A Minibinder Against Ribonuclease R

The starting design, a 63-residue minibinder, laid its second and third helices against the target, a protein designated Ribonuclease R (RNase R).

Target sequence: MSDYDEDNIFAKILRGEAPCVKIYEDADTLAFMDVMPQAEGHVLVIPKAEACDMMDLNGAMAQKLIVNVQKIARAVKSALGCPGVMLAQLNGSAAGQTVFHTHFHIIPRHDGVDLGFHAKEMEAPEALEKIAEKIRPLISETTA

Starting binder: SSFEEVLEEIKERLKNPDLTPEELASLAYELFGVLMTSKGDSEIRRKVYKLFKKVRKRLERFQ

On helix 2, binder Glu22 met the target loop around Thr98, Tyr29 lay against a hydrophobic patch including target Ile9 and Ile13, and binder Phe32 occupied another around target Val35 and Pro125. Helix 3 followed the target from Ala119 to Glu126. All structures and outcomes here are model predictions, and none comes from an experiment. Each trial made swaps in the template, the best binder up to that point.

Trial 1. Glu22Asp, Tyr49Ile, Arg56Lys and Glu60Ala were combined. Glu22 had touched target Thr98, Val99 and Phe100, Tyr49 target Met122, and Arg56 target Ala119 and Lys120; Glu60 had no steady partner. The variant scored below the template. Asp22 kept a backbone hydrogen bond but lost its packing, and Ile49 left target Met122, suggesting that both lacked reach.

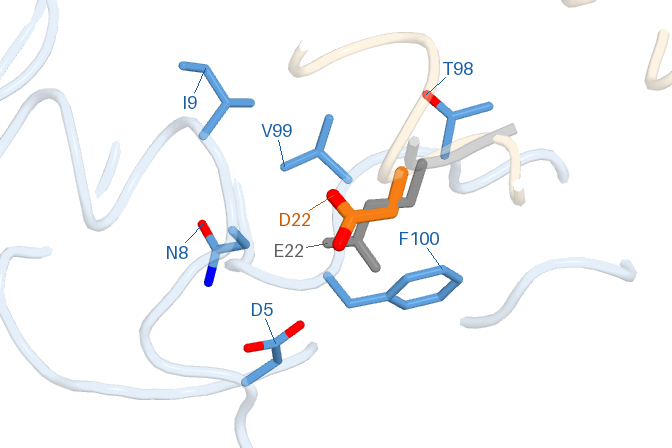
Glu22Asp is shown with the old side chain gray, the new one orange, and target residues, including Asp5, Thr98 and Phe100, blue. Only one of the repeated predictions is pictured each time, with dashes for its possible hydrogen bonds; a bond that most other predictions lack is treated as absent in the text.

Trial 2. Ala28Trp and Phe32Asp replaced residues facing target Met36 and the Val35 patch, alongside Tyr49Ser by target Met122 and Gln63Ser at the free end. Computed binding went down sharply. No reliable pose emerged, plausibly because a charge in a hydrophobic patch is costly, though the swaps were not separated.

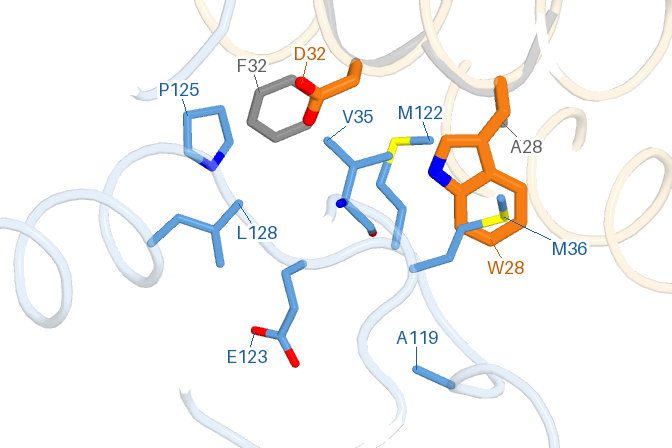
Phe32Asp and Ala28Trp are overlaid on the template's pose near target Val35, Met36 and Met122.

Trial 3. Glu22Lys reversed a charge lying near target Asp5, and Gln63Met changed the unengaged terminus. The pair was predicted to be very harmful. Lys22 formed a salt bridge with target Asp5 and Met63 reached target Phe117, but these apparently could not repay the lost hold on the target's Thr98 loop.

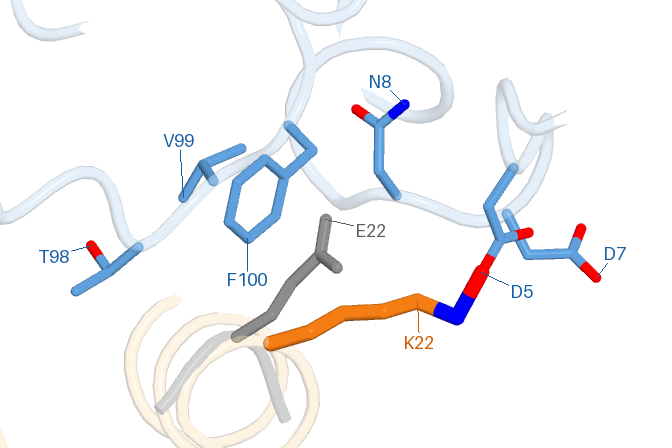
Glu22Lys appears beside target Asp5, Thr98 and Phe100.

Trial 4. Gly33Val added bulk where glycine had grazed target Pro19, while Arg45Phe replaced the salt-bridge partner of target Glu126. This design was far inferior by the score. Val33 rested on target Pro19, but Phe45 found no partner. Either the lost ion pair or crowding by valine could be responsible.

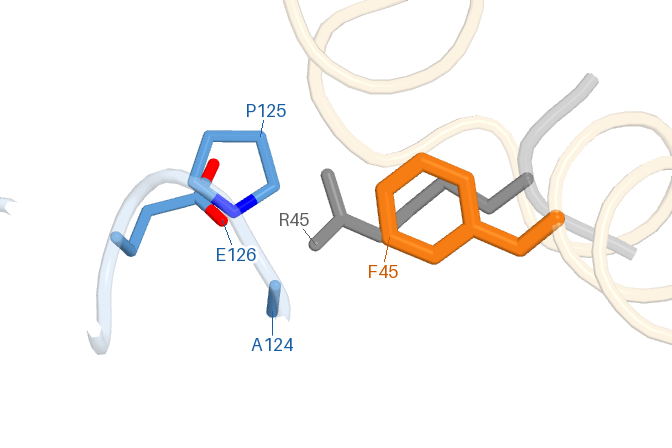
Arg45Phe is drawn with target Ala124, Pro125 and Glu126.

Trial 5. Phe52Ile and Arg56Glu altered helix 3, where Phe52 had covered target Met36, Glu121 and Met122, and Arg56 had hydrogen-bonded to the target's Ala119 backbone. The swaps were predicted to be harmless but no gain, so the template stayed. Ile52 touched only target Met122, whose backbone now bonded to Glu56, perhaps offsetting the losses.

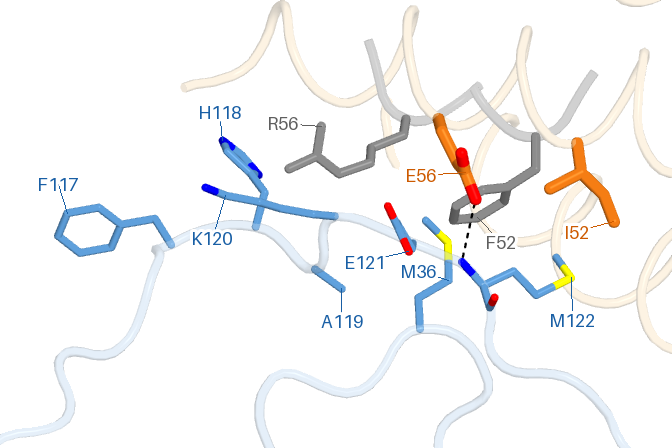
Arg56Glu and Phe52Ile appear near target Met36, Glu121 and Met122.

Trial 6. Glu22Gln removed the charge beside the target's Thr98 loop, and Met36Val shortened a residue touching target Pro19, Cys20 and Pro125. Computed binding went down. Gln22 retained only target Phe100 and Val36 lost target Cys20, so thinner packing was a likely cause.

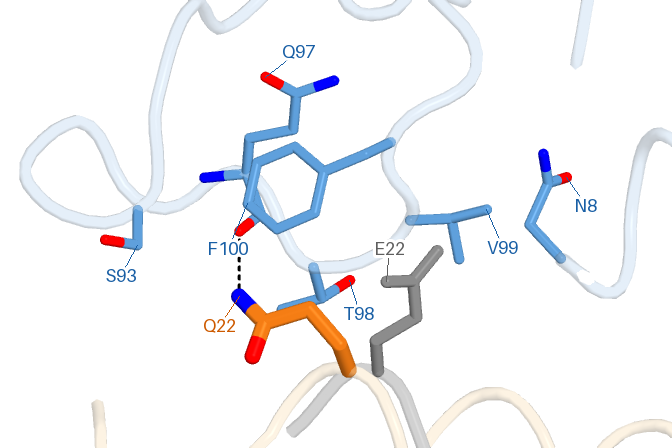
Glu22Gln is shown with target Thr98, Val99 and Phe100.

Trial 7. Met36Tyr, by target Pro19, accompanied Phe52Leu and Arg56Leu, along the target's Ala119 to Met122 stretch, and Glu60Leu at a free position. The result scored below the template. Leu56 and Leu60 found packing, but backbone hydrogen bonds from binder positions 22 and 56 vanished, which may have mattered more.

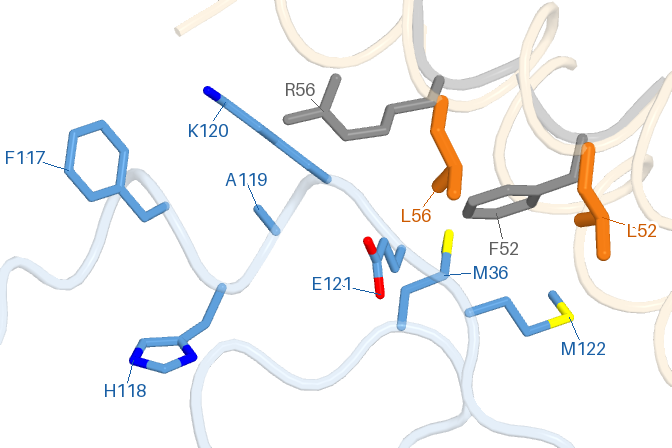
Arg56Leu and Phe52Leu are drawn near target Met36, Glu121 and Met122.

Trial 8. Glu22Gln by target Thr98 and Arg56Tyr by target Ala119 came with Ser42Pro and Lys53Glu, both outside the interface. The set was predicted to be strongly harmful. Gln22 touched target Thr98 and Phe100, and Tyr56 target His118 and Lys120, but neither made hydrogen bonds. That loss, or a disturbance of helix 3, may explain the fall.

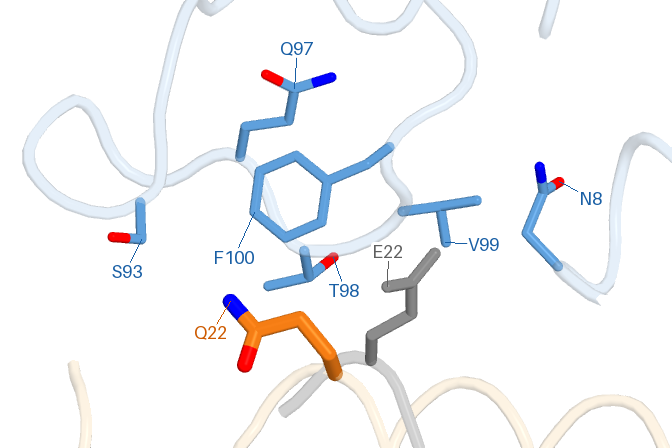
Glu22Gln appears among target Asn8, Thr98 and Phe100.

Trial 9. Phe32Thr replaced the ring contacting target Val21, Val35, Met122, Pro125 and Leu128, with Gln63Tyr at the free terminus. The variant was inferior by the score. Thr32 reached only target Val35 and Tyr63 scarcely met the target; threonine was probably too small for this broad patch.

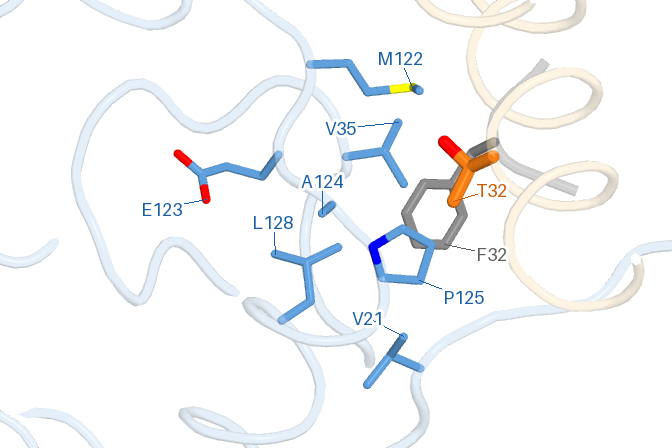
Phe32Thr is shown with target Val35, Pro125 and Leu128.

Trial 10. Tyr29Pro, Leu31Gln and Phe32Asn replaced residues covering nonpolar target surface including Ile9, Val35 and Met122, while Arg45His changed the partner of target Glu126. The design scored far below the template. It could not be placed with confidence; proline likely disrupted helix 2, and amides are poor matches for such a surface.

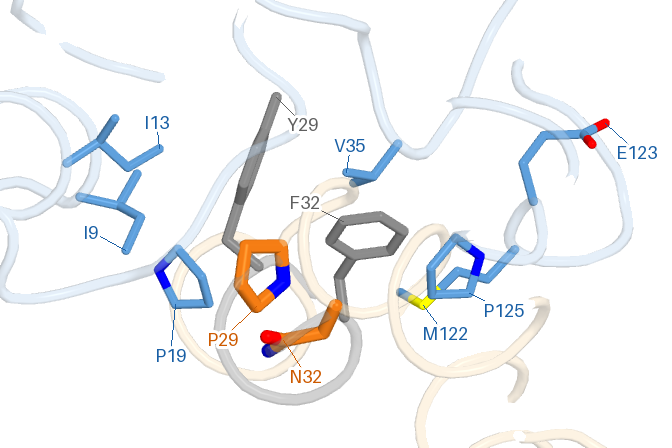
Phe32Asn and Tyr29Pro are superimposed on the template's pose near target Ile9, Val35 and Pro125.

Trial 11. Pro21Ala and Ala25Val changed the start of helix 2, where Pro21 had touched target Thr98 and Ala25 had just brushed target Val99. Computed binding went up, and both swaps entered the template. Ala21 kept the contact, while Val25 packed against target Met36 and Val99, probably filling space that alanine had left open.

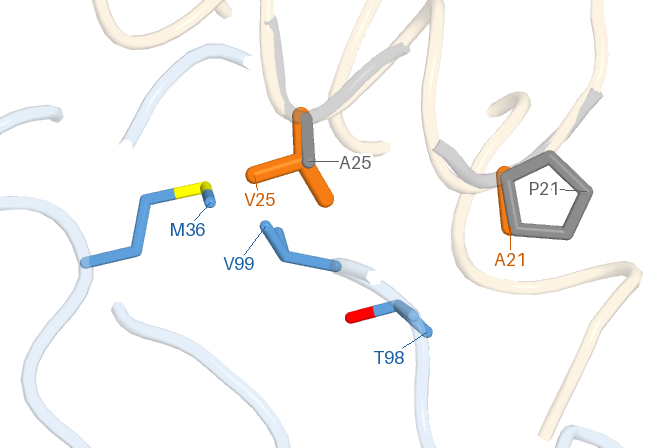
Ala25Val and Pro21Ala appear with target Met36, Thr98 and Val99.

Trial 12. Glu22Ile and Val25Ile, at positions touching target Val99, joined Leu35Met and Met36Lys, at positions touching target Pro125. Together they were predicted to be very harmful. Met35 gained target Ala124, but Ile22 held only target Phe100, and Lys36 brought a charge against target Pro19 and Pro125. Either of the latter changes could have been costly.

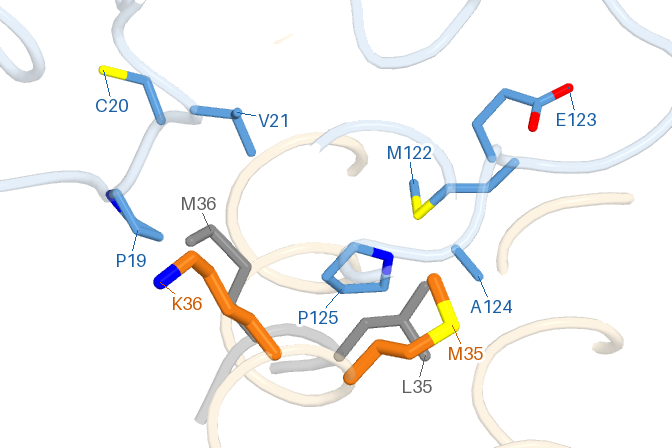
Met36Lys and Leu35Met are drawn near target Pro19, Met122 and Pro125.

Trial 13. Ala28Gln enlarged a residue facing target Met36, and Arg56Tyr replaced one now bonded to the backbone of target His118 and Ala119. The pair scored below the template. Tyr56 kept only packing with target Lys120. Gln28 still met target Met36, but binder Val25 and Leu59 lost it, hinting at crowding.

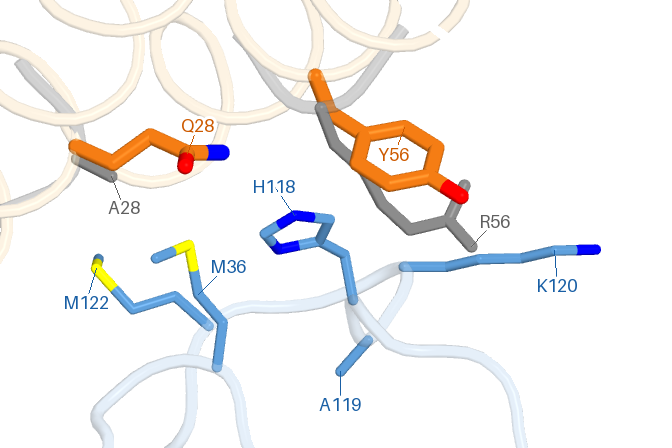
Arg56Tyr and Ala28Gln are shown with target Met36, Ala119 and Lys120.

Trial 14. Phe52Ala and Arg56Ser shrank two large side chains lying along the target's His118 to Met122 loop. They were predicted to be helpful and were carried forward. Ala52 still touched target Met122, Ser56 hydrogen-bonded to the target's Lys120 backbone, and binder Val55 and Ser56 met target Met36. Smaller residues may have let helix 3 settle more comfortably.

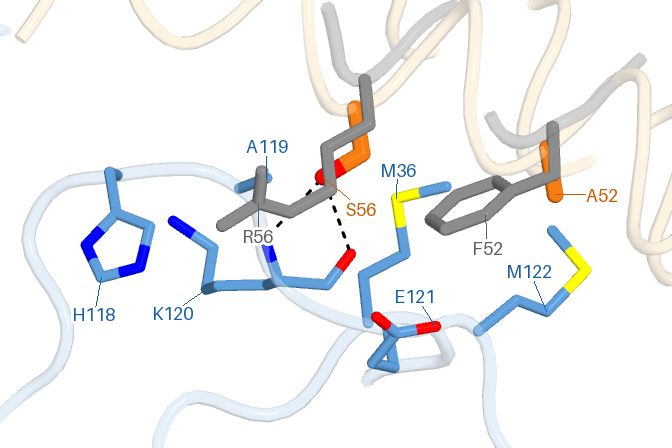
Arg56Ser and Phe52Ala appear beside target Met36, Lys120 and Met122.

Trial 15. Ala28Phe and Ser56Leu enlarged two residues resting on target Met36. Computed binding went down. Both packed more widely, but the hydrogen bond to target Lys120 disappeared, as did those from binder Glu22, so the bulk may have shifted the binder.

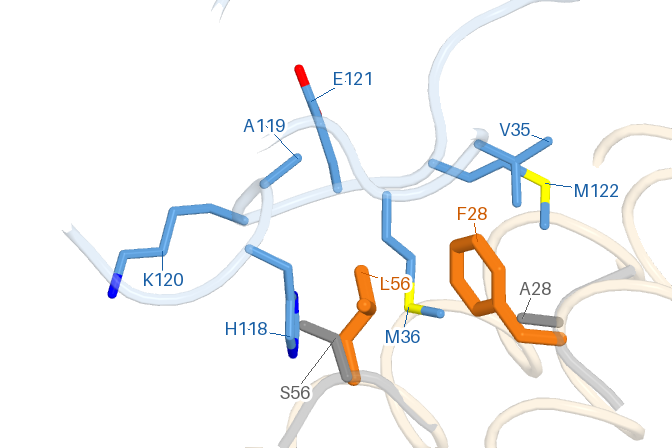
Ser56Leu and Ala28Phe are drawn with target Val35, Met36 and Lys120.

Trial 16. Glu22Gln and Val25Phe changed residues touching target Val99, Ser26Asp one skimming target Ile9, and Phe32Tyr the ring in the target's Val35 patch. The variant was superior by the score and became the template. Gln22 hydrogen-bonded to target Asp5, Phe25 spanned target Ile9, Thr98 and Val99, Asp26 formed a salt bridge with target Lys12, and Tyr32 kept most of its patch. Phe25 may have taken over holding the target loop, which could explain why Gln22 was acceptable here after featuring in earlier losses.

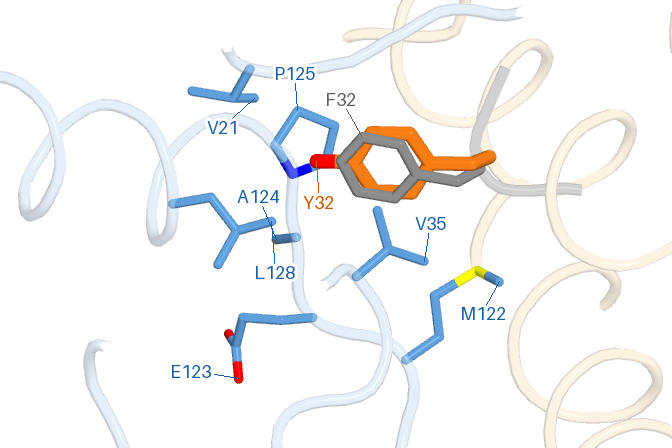
Phe32Tyr is shown among target Val35, Met122, Pro125 and Leu128.

Trial 17. Phe25Val and Tyr32Phe reversed two of those swaps, at the rings on target Ile9 and Pro125 respectively. This scored below the template. Binder Phe32 regained target Val21, but Val25 reached only target Val99 and the Asp26 salt bridge opened. At least one of the replaced rings evidently contributed, perhaps by positioning helix 2.

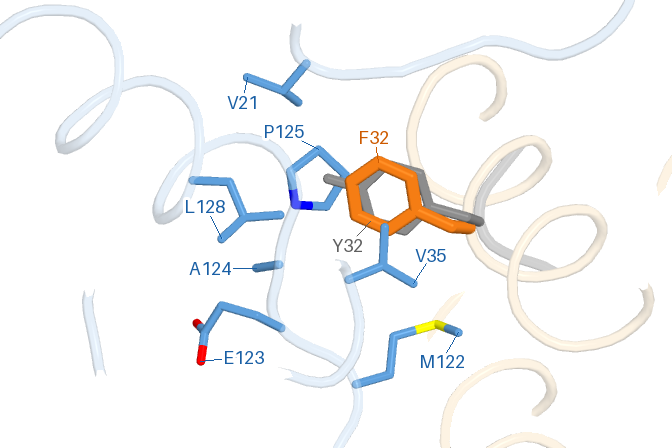
Tyr32Phe appears with target Val21, Val35 and Pro125.

Trial 18. Tyr29Asn removed a ring from target Ile9, Ile13, Ala18 and Val35, and Tyr49Leu another from target Met122. Computed binding dropped steeply. Asn29 kept only target Ile9, Leu49 hardly reached its partner, and the Asp26 salt bridge was lost, suggesting that aromatic packing also supported neighboring contacts.

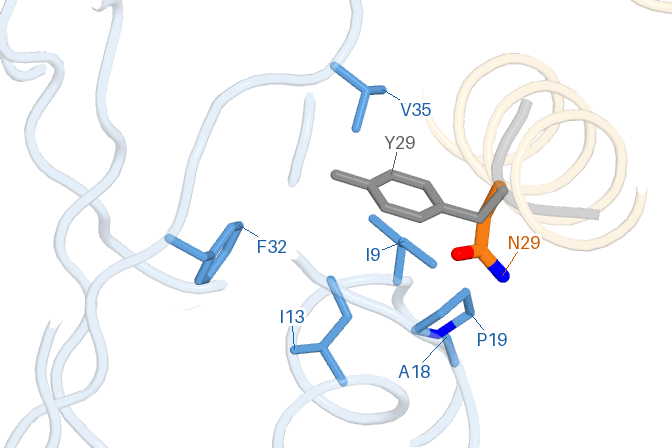
Tyr29Asn is drawn near target Ile9, Ile13 and Val35.

Trial 19. Ala21Gly, Ala28Leu and Gln63Lys changed residues in only glancing contact, while Glu60Asp shortened one now bonded to the target's Ala119 backbone. The combination was inferior by the score. Leu28 gained packing with target Met36 and Met122, but binder positions 56 and 60 lost their hydrogen bonds and Lys63 approached the like charge of target Lys120, probably outweighing that gain.

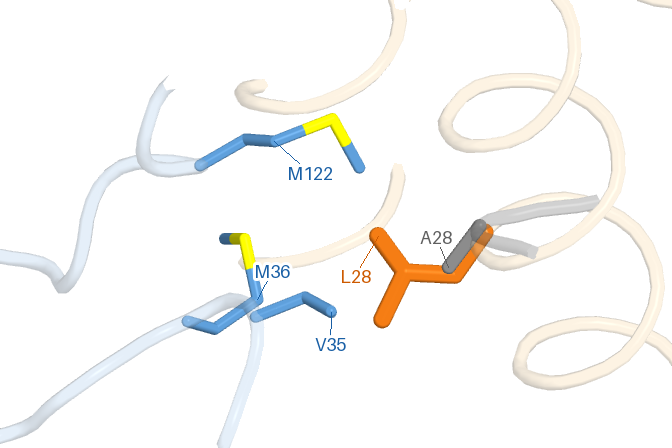
Ala28Leu is shown with target Val35, Met36 and Met122.

The best design was that of trial 16, carrying Pro21Ala, Glu22Gln, Ala25Phe, Ser26Asp, Phe32Tyr, Phe52Ala and Arg56Ser. It scored far above the start, with a confidently predicted interface.

Final binder: SSFEEVLEEIKERLKNPDLTAQELFDLAYELYGVLMTSKGDSEIRRKVYKLAKKVSKRLERFQ

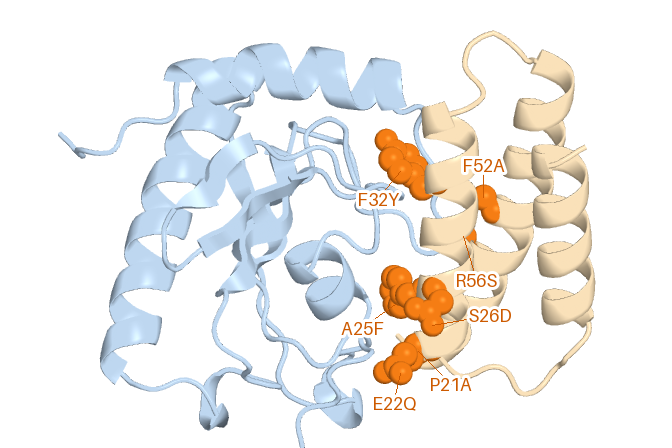
The final complex shows the target pale blue, the binder pale orange, and side chains differing from the start as orange spheres.

The predictions favored aromatic residues at binder positions 25, 29 and 32, covering target Ile9, Ile13, Val35 and Pro125, supported by binder Leu31, Leu35, Met36 and Tyr49. Around this hydrophobic center they favored matched polar partners: Gln22 for target Asp5 when Phe25 was present, Asp26 for target Lys12, and Arg45 for target Glu126. On helix 3 they preferred small Ala52 and Ser56 together, with Ser56 and Glu60 bonding to the target's backbone.

Because swaps always came in groups, individual roles remain inferences. Designs scored lower when they put small polar residues at binder positions 29 or 32, enlarged Ala28, replaced binder Met36 or Arg45, or traded the hydrogen bond at position 56 for bulkier packing.